Researcher: The target is a putative transmembrane protein from Alphaproteobacteria, possibly just one domain of it.

Target sequence: MLSALNTARRSDGQGPLVISESLCRAALSHARDLAGQGLVGHRGTDGSTPAMRAPRTGFDGRVLGEVVARAPDHEVSVLRDWLDQPESRAVLLDPQARQMGVARHVTPDGMGWWVLLVGTGGDQG

Starting minibinder: QRRRHLISVWVEPEVLERRLRALRRRPPRNPEAERRAERLVARIEELIRRPEEAMALFRELAYVYEQ

Computed backbone of the complex, before any changes:
Amino acid sequence: MLSALNTARRSDGQGPLVISESLCRAALSHARDLAGQGLVGHRGTDGSTPAMRAPRTGFDGRVLGEVVARAPDHEVSVLRDWLDQPESRAVLLDPQARQMGVARHVTPDGMGWWVLLVGTGGDQG
Amino acid sequence: QRRRHLISVWVEPEVLERRLRALRRRPPRNPEAERRAERLVARIEELIRRPEEAMALFRELAYVYEQ
């Protein structure tokens, strides 16, 4: 996913993203939470927002956005659909974004909950 | 019929404010569009603490500016 997203960002004149392990952990926790709720959204069962959840895993930047999808399988198809929708595209192509995390949780019925977070660089701003 | 992914988008509130300012940098094309934009902006501002809901309205606001 990262390589394909960075290709799209380069085509848009944006700098590349790097993976944040902390954002990946936050994304996975939220993907599992959403699967348990059976819905697509940005609030955890504890009422948390993406900006509240990312610091819990040690993320050292500022969260800029979160995109979520419920989709049965392939990361290429999910990324394409996110880039095709203007609002999710704007998150993925945000000029201030430097770091990303992504995760998928798949339930036994084969349905995937996908979460992608973007944020700024480390805590120097 | 093609199956659609269910998608949702959240942005940090300052990002939403930045995008709103950028979109509104120029006025809508006519008085009817201006009234519609003002109503949508008011609804978006009420949802600042729920930016995932505001983003759906932002899409509608952007369309008004493109008409």

All structures and binding effects here are computed, not measured.

What happens with V to M at position 15 of the binder, plus R to H at position 50?

Modeller: The predicted effect is strongly negative. V15, in the first helix, rests against target L64, while loop residue R50 only grazes target R43. The mutant has no reliable placement, and either mutation could be responsible.

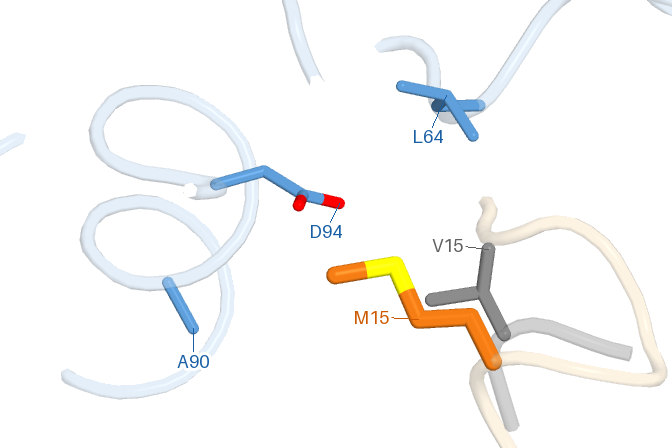
V to M at position 15 near target L64, A90 and D94, with the old side chain gray, the new one orange and target residues blue. These views use one predicted model apiece and draw its polar contacts as dashes; some don't hold up in repeat predictions, and the text doesn't count them.

Researcher: And E to P at position 12?

Modeller: The prediction is essentially level. This loop residue still touches target L64, but proline has no amide hydrogen and their backbone hydrogen bond disappears. That bond seems dispensable.

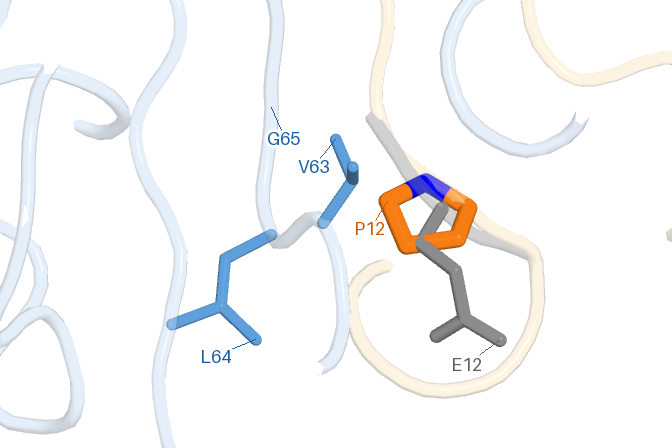
E to P at position 12, with target V63, L64 and G65.

Researcher: What about R to P at position 3?

Modeller: Predicted binding hardly moves. Neither residue makes lasting contact with the target from this loop.

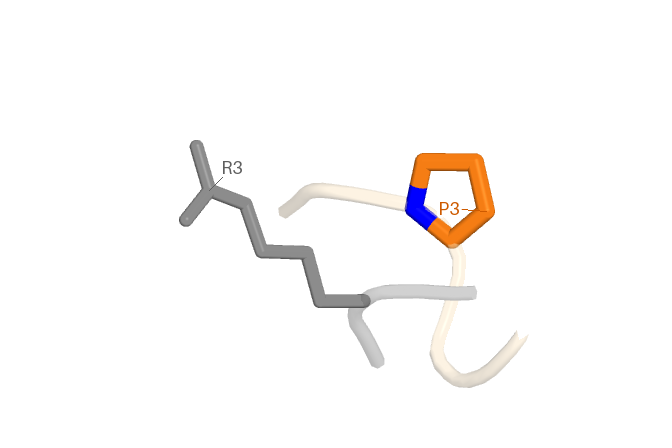
R to P at position 3, with the old binder overlaid on the new pose and no target residue nearby.

Researcher: L to R at position 6?

Modeller: The two designs are about even by the score. In the binder's strand, arginine gives up leucine's packing against target R70 but keeps the backbone hydrogen bond to it, which may matter more.

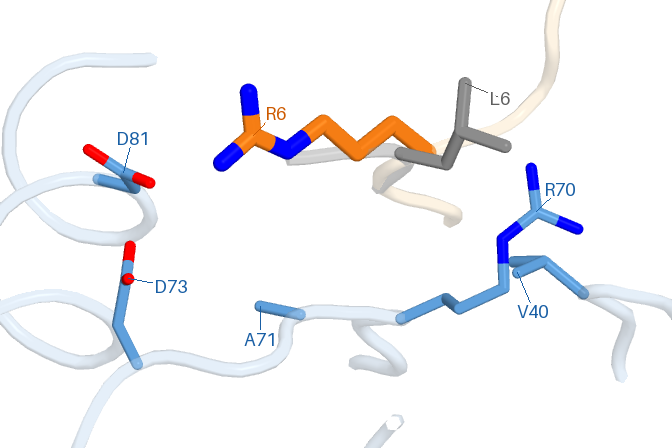
L to R at position 6, with target V40, R70 and A71.

Researcher: How does W to Q at position 10 fare?

Modeller: The predicted effect is neutral. From the strand, tryptophan covers target H42, P50, A51, V63, G65 and E66. Glutamine retains only packing on H42 and backbone pairing with E66, and binder E52 loses its contacts too. The contacts don't explain why this costs so little.

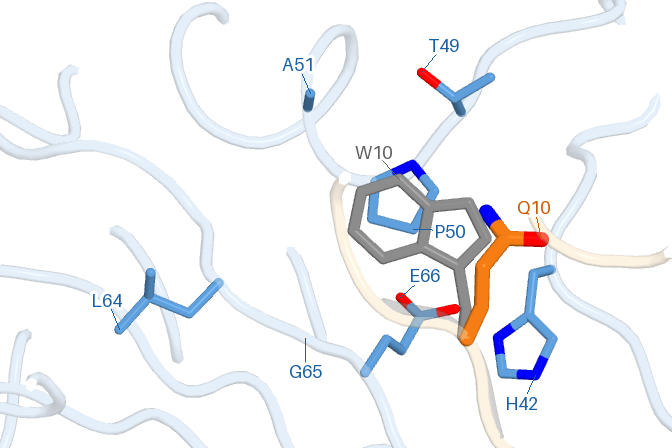
W to Q at position 10, with target H42, P50, A51 and E66.

Researcher: Take I to P at position 7 with E to L at position 52.

Modeller: That mutant is predicted to bind worse. Strand residue 7 keeps target W82 but trades D81 for Q85 and S88, while its neighbours lose the backbone bond to target R70 and packing on V67. In the third helix, L52 cannot keep the salt bridge to target R43. Proline plausibly distorts the strand, though neither mutation is isolated.

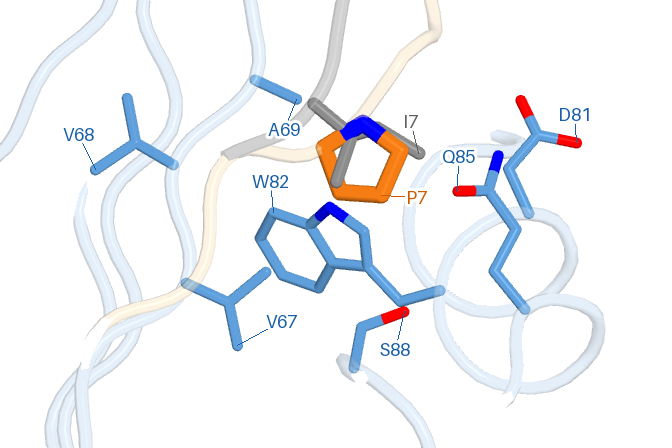
I to P at position 7, with target D81, W82, Q85 and S88.

Researcher: And E to D at position 52, alone?

Modeller: It roughly ties in the prediction. The shorter acid still touches target H42 but loses the bridge to R43, suggesting that bridge contributes little.

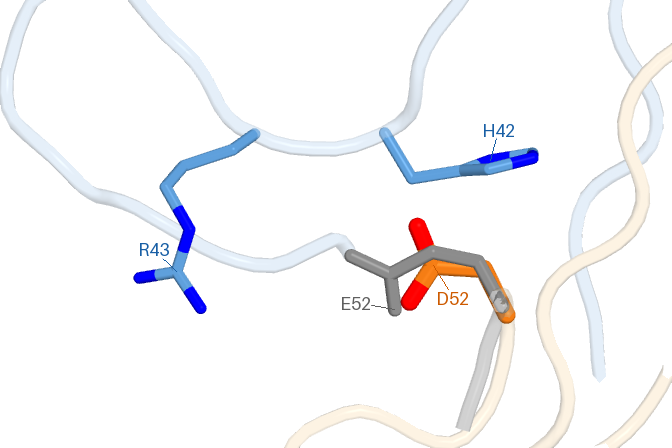
E to D at position 52, with target H42 and R43.

Researcher: What does V to L at position 15 do?

Modeller: It comes out far behind in the prediction. Valine's contact with target L64 gives way to a complex with no dependable pose. Leucine is also hydrophobic, so its shape may be the difficulty.

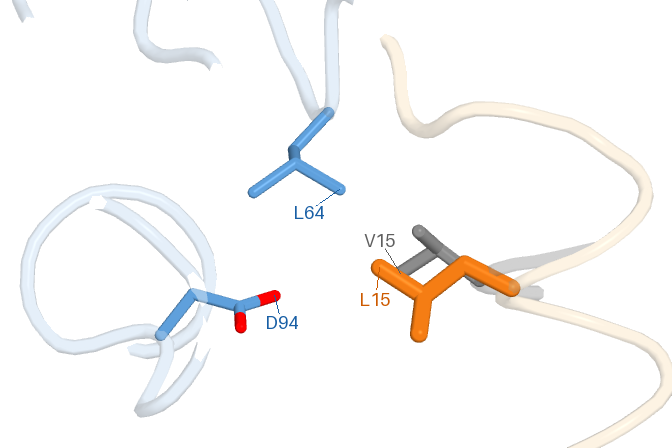
V to L at position 15, with target L64 and D94.

Researcher: How about E to D at position 12 with V to E at position 15?

Modeller: Predicted binding is about unchanged. D12 keeps the backbone bond to target L64, and E15 touches L64 while forming a salt bridge with target R62. Binder R18 loses its bridge to target D94, among other shifts. The new charge pair may compensate, so size alone doesn't explain position 15.

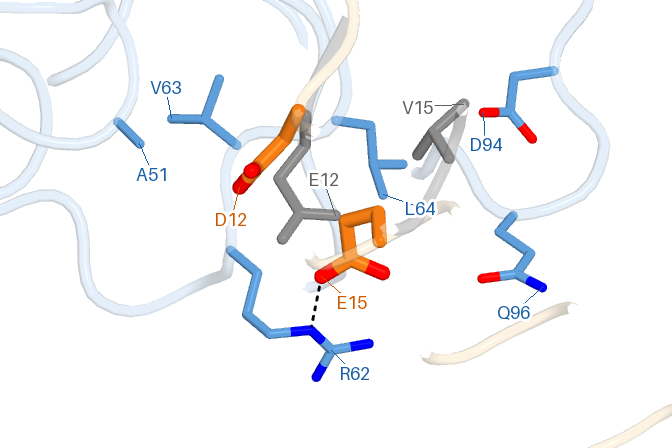
E to D at position 12 and V to E at position 15, with target R62 and L64.

Researcher: S to A at position 8?

Modeller: This is a poorer predicted binder. The strand keeps its backbone bonds to target H42 and V68, but alanine lacks the hydroxyl that also hydrogen-bonds to H42. That side-chain bond probably matters.

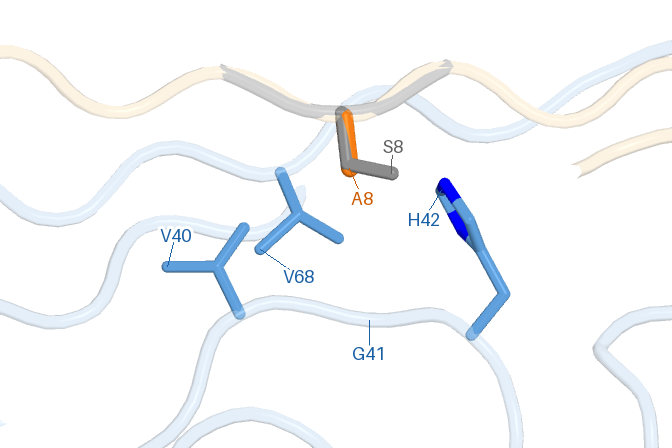
S to A at position 8, with target H42 and V68.

Researcher: And L to I at position 6?

Modeller: The prediction shows no real difference. Isoleucine preserves the packing and backbone bond with target R70 and also reaches V40, without evident benefit.

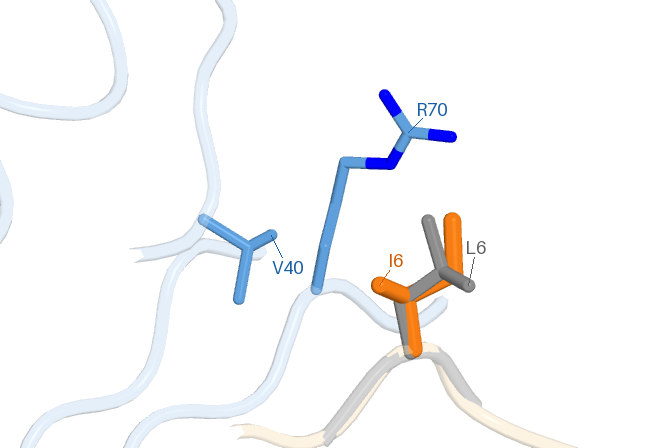
L to I at position 6, with target V40 and R70.

Researcher: Consider S to L at position 8 with R to D at position 49.

Modeller: The pair is inferior by the score, and its pose is uncertain. S8 bonds to target H42, and the loop backbone at R49 to target R43. Leucine lacks serine's hydroxyl, which fits the alanine result, but the charge reversal could also contribute.

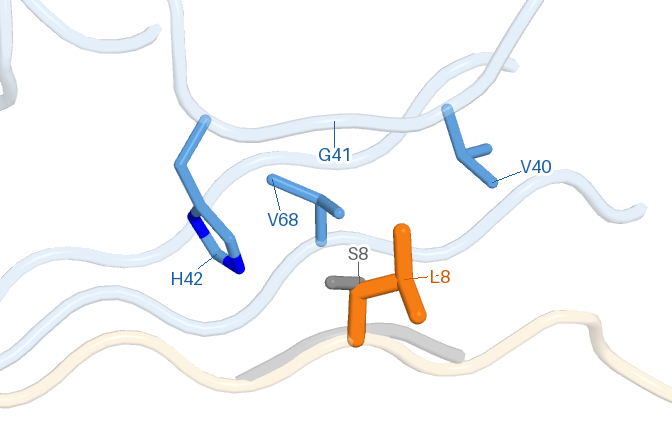
S to L at position 8, with target V40, H42 and V68.

Researcher: What about R to Y at position 19?

Modeller: It is predicted to bind far better and becomes the running best. In the first helix, tyrosine keeps arginine's packing and hydrogen bond with target A90, swaps the D94 salt bridge for a hydrogen bond, and adds packing on V91 and D94. The third helix also gains contacts with target P86 and E87, though the E52 bridge goes. The ring likely suits this partly hydrophobic patch, with its hydroxyl serving the polar partners.

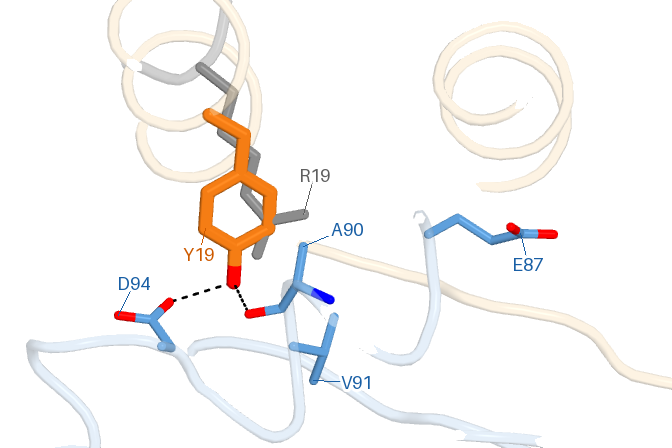
R to Y at position 19, with target A90, V91 and D94.

Researcher: On that design, S to D at position 8 and R to Y at position 59?

Modeller: The mutant falls far behind in the prediction. D8 loses serine's side-chain bond to target H42. In the third helix, Y59 still lies against target P86 and E87 and adds a bond to P86's backbone, but binder Y19, F58 and A62 all lose packing. The blame can't be divided between the mutations.

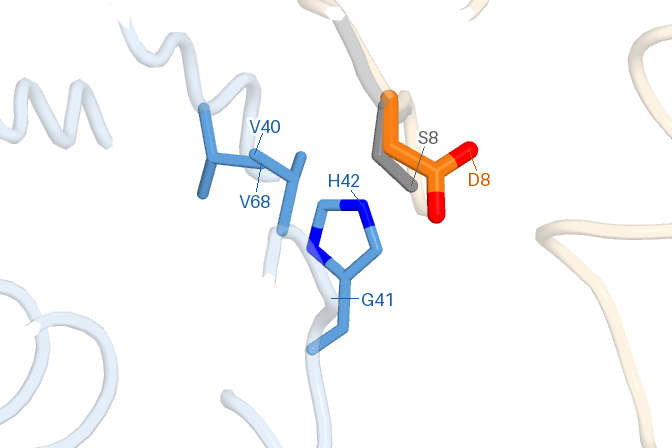
S to D at position 8, with target H42 and V68.

Researcher: What of L to R at position 6 with A to V at position 62?

Modeller: The predicted effect is positive, and both join Y19 in the running best. R6 keeps its backbone bond and packing with target R70, despite their like charges, and reaches V40. In the third helix, valine offers target P86 more hydrophobic surface than alanine. R6 alone was neutral on the starting design, which hints at valine, but valine is never seen alone.

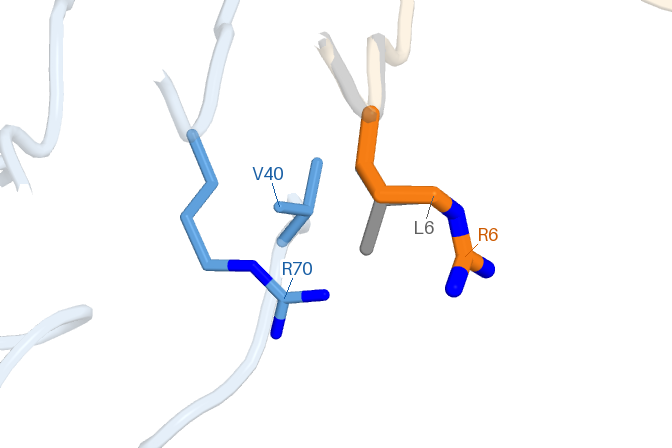
L to R at position 6, with target V40 and R70.

Researcher: And R to Q at position 4?

Modeller: Predicted binding stays about the same, so R4 remains. This loop arginine only brushes target R70, P72 and D81, and glutamine makes no persistent contact, so little seems at stake.

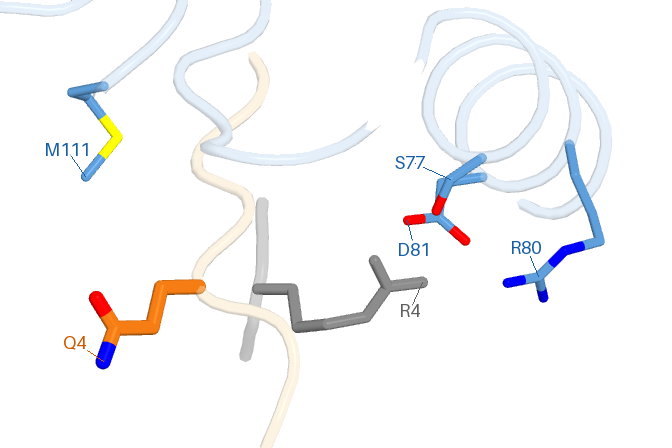
R to Q at position 4, with target S77, R80 and D81.

Researcher: F to Q at position 58?

Modeller: That is a much poorer predicted binder. F58, in the third helix, leans on target E87, and with glutamine no convincing pose emerges. The ring may support both the interface and the binder's own fold.

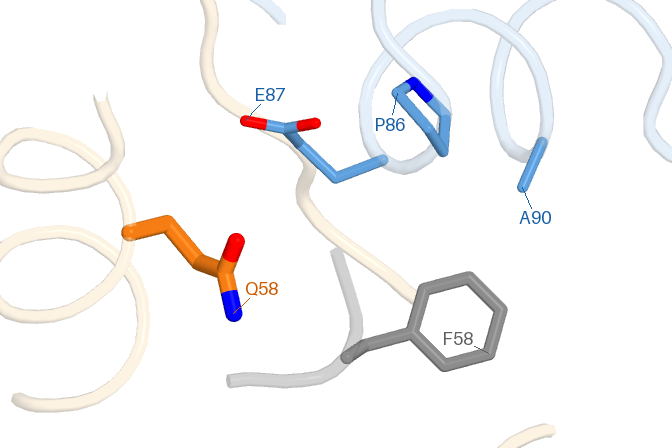
F to Q at position 58, overlaid on the earlier design's pose, with target P86, E87 and A90.

Researcher: Which design is best overall?

Modeller: The one with L to R at position 6, R to Y at position 19 and A to V at position 62. It is predicted to bind far better than the start, with a confidently modelled interface.

Final sequence: QRRRHRISVWVEPEVLERYLRALRRRPPRNPEAERRAERLVARIEELIRRPEEAMALFRELVYVYEQ

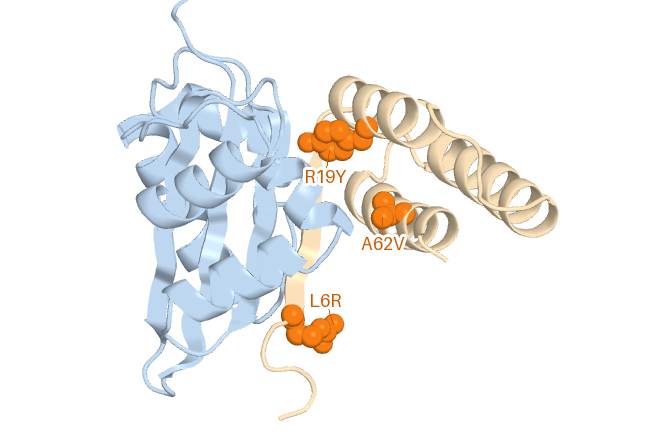
The final complex, with the target pale blue, the binder pale orange and the changed side chains as orange spheres.

Researcher: So what does this target want from a binder?

Modeller: The predictions favor a strand at binder positions 6 to 10, paired through its backbone with target R70, V68 and E66, with serine at 8 bonding to target H42. They favor tyrosine at 19 against target A90, V91 and D94, the clearest single gain, and valine at 15 beside target L64, though glutamate is tolerated there alongside D12. Over target P86 and E87, they favor phenylalanine at 58 and possibly valine at 62. Binder positions 3, 4, 6, 10, 12 and 52 accept at least some substitution.

They argue against alanine at 8, leucine at 15 and glutamine at 58. Proline at 7, methionine at 15, and leucine or aspartate at 8 also look risky, though each appears only alongside another mutation.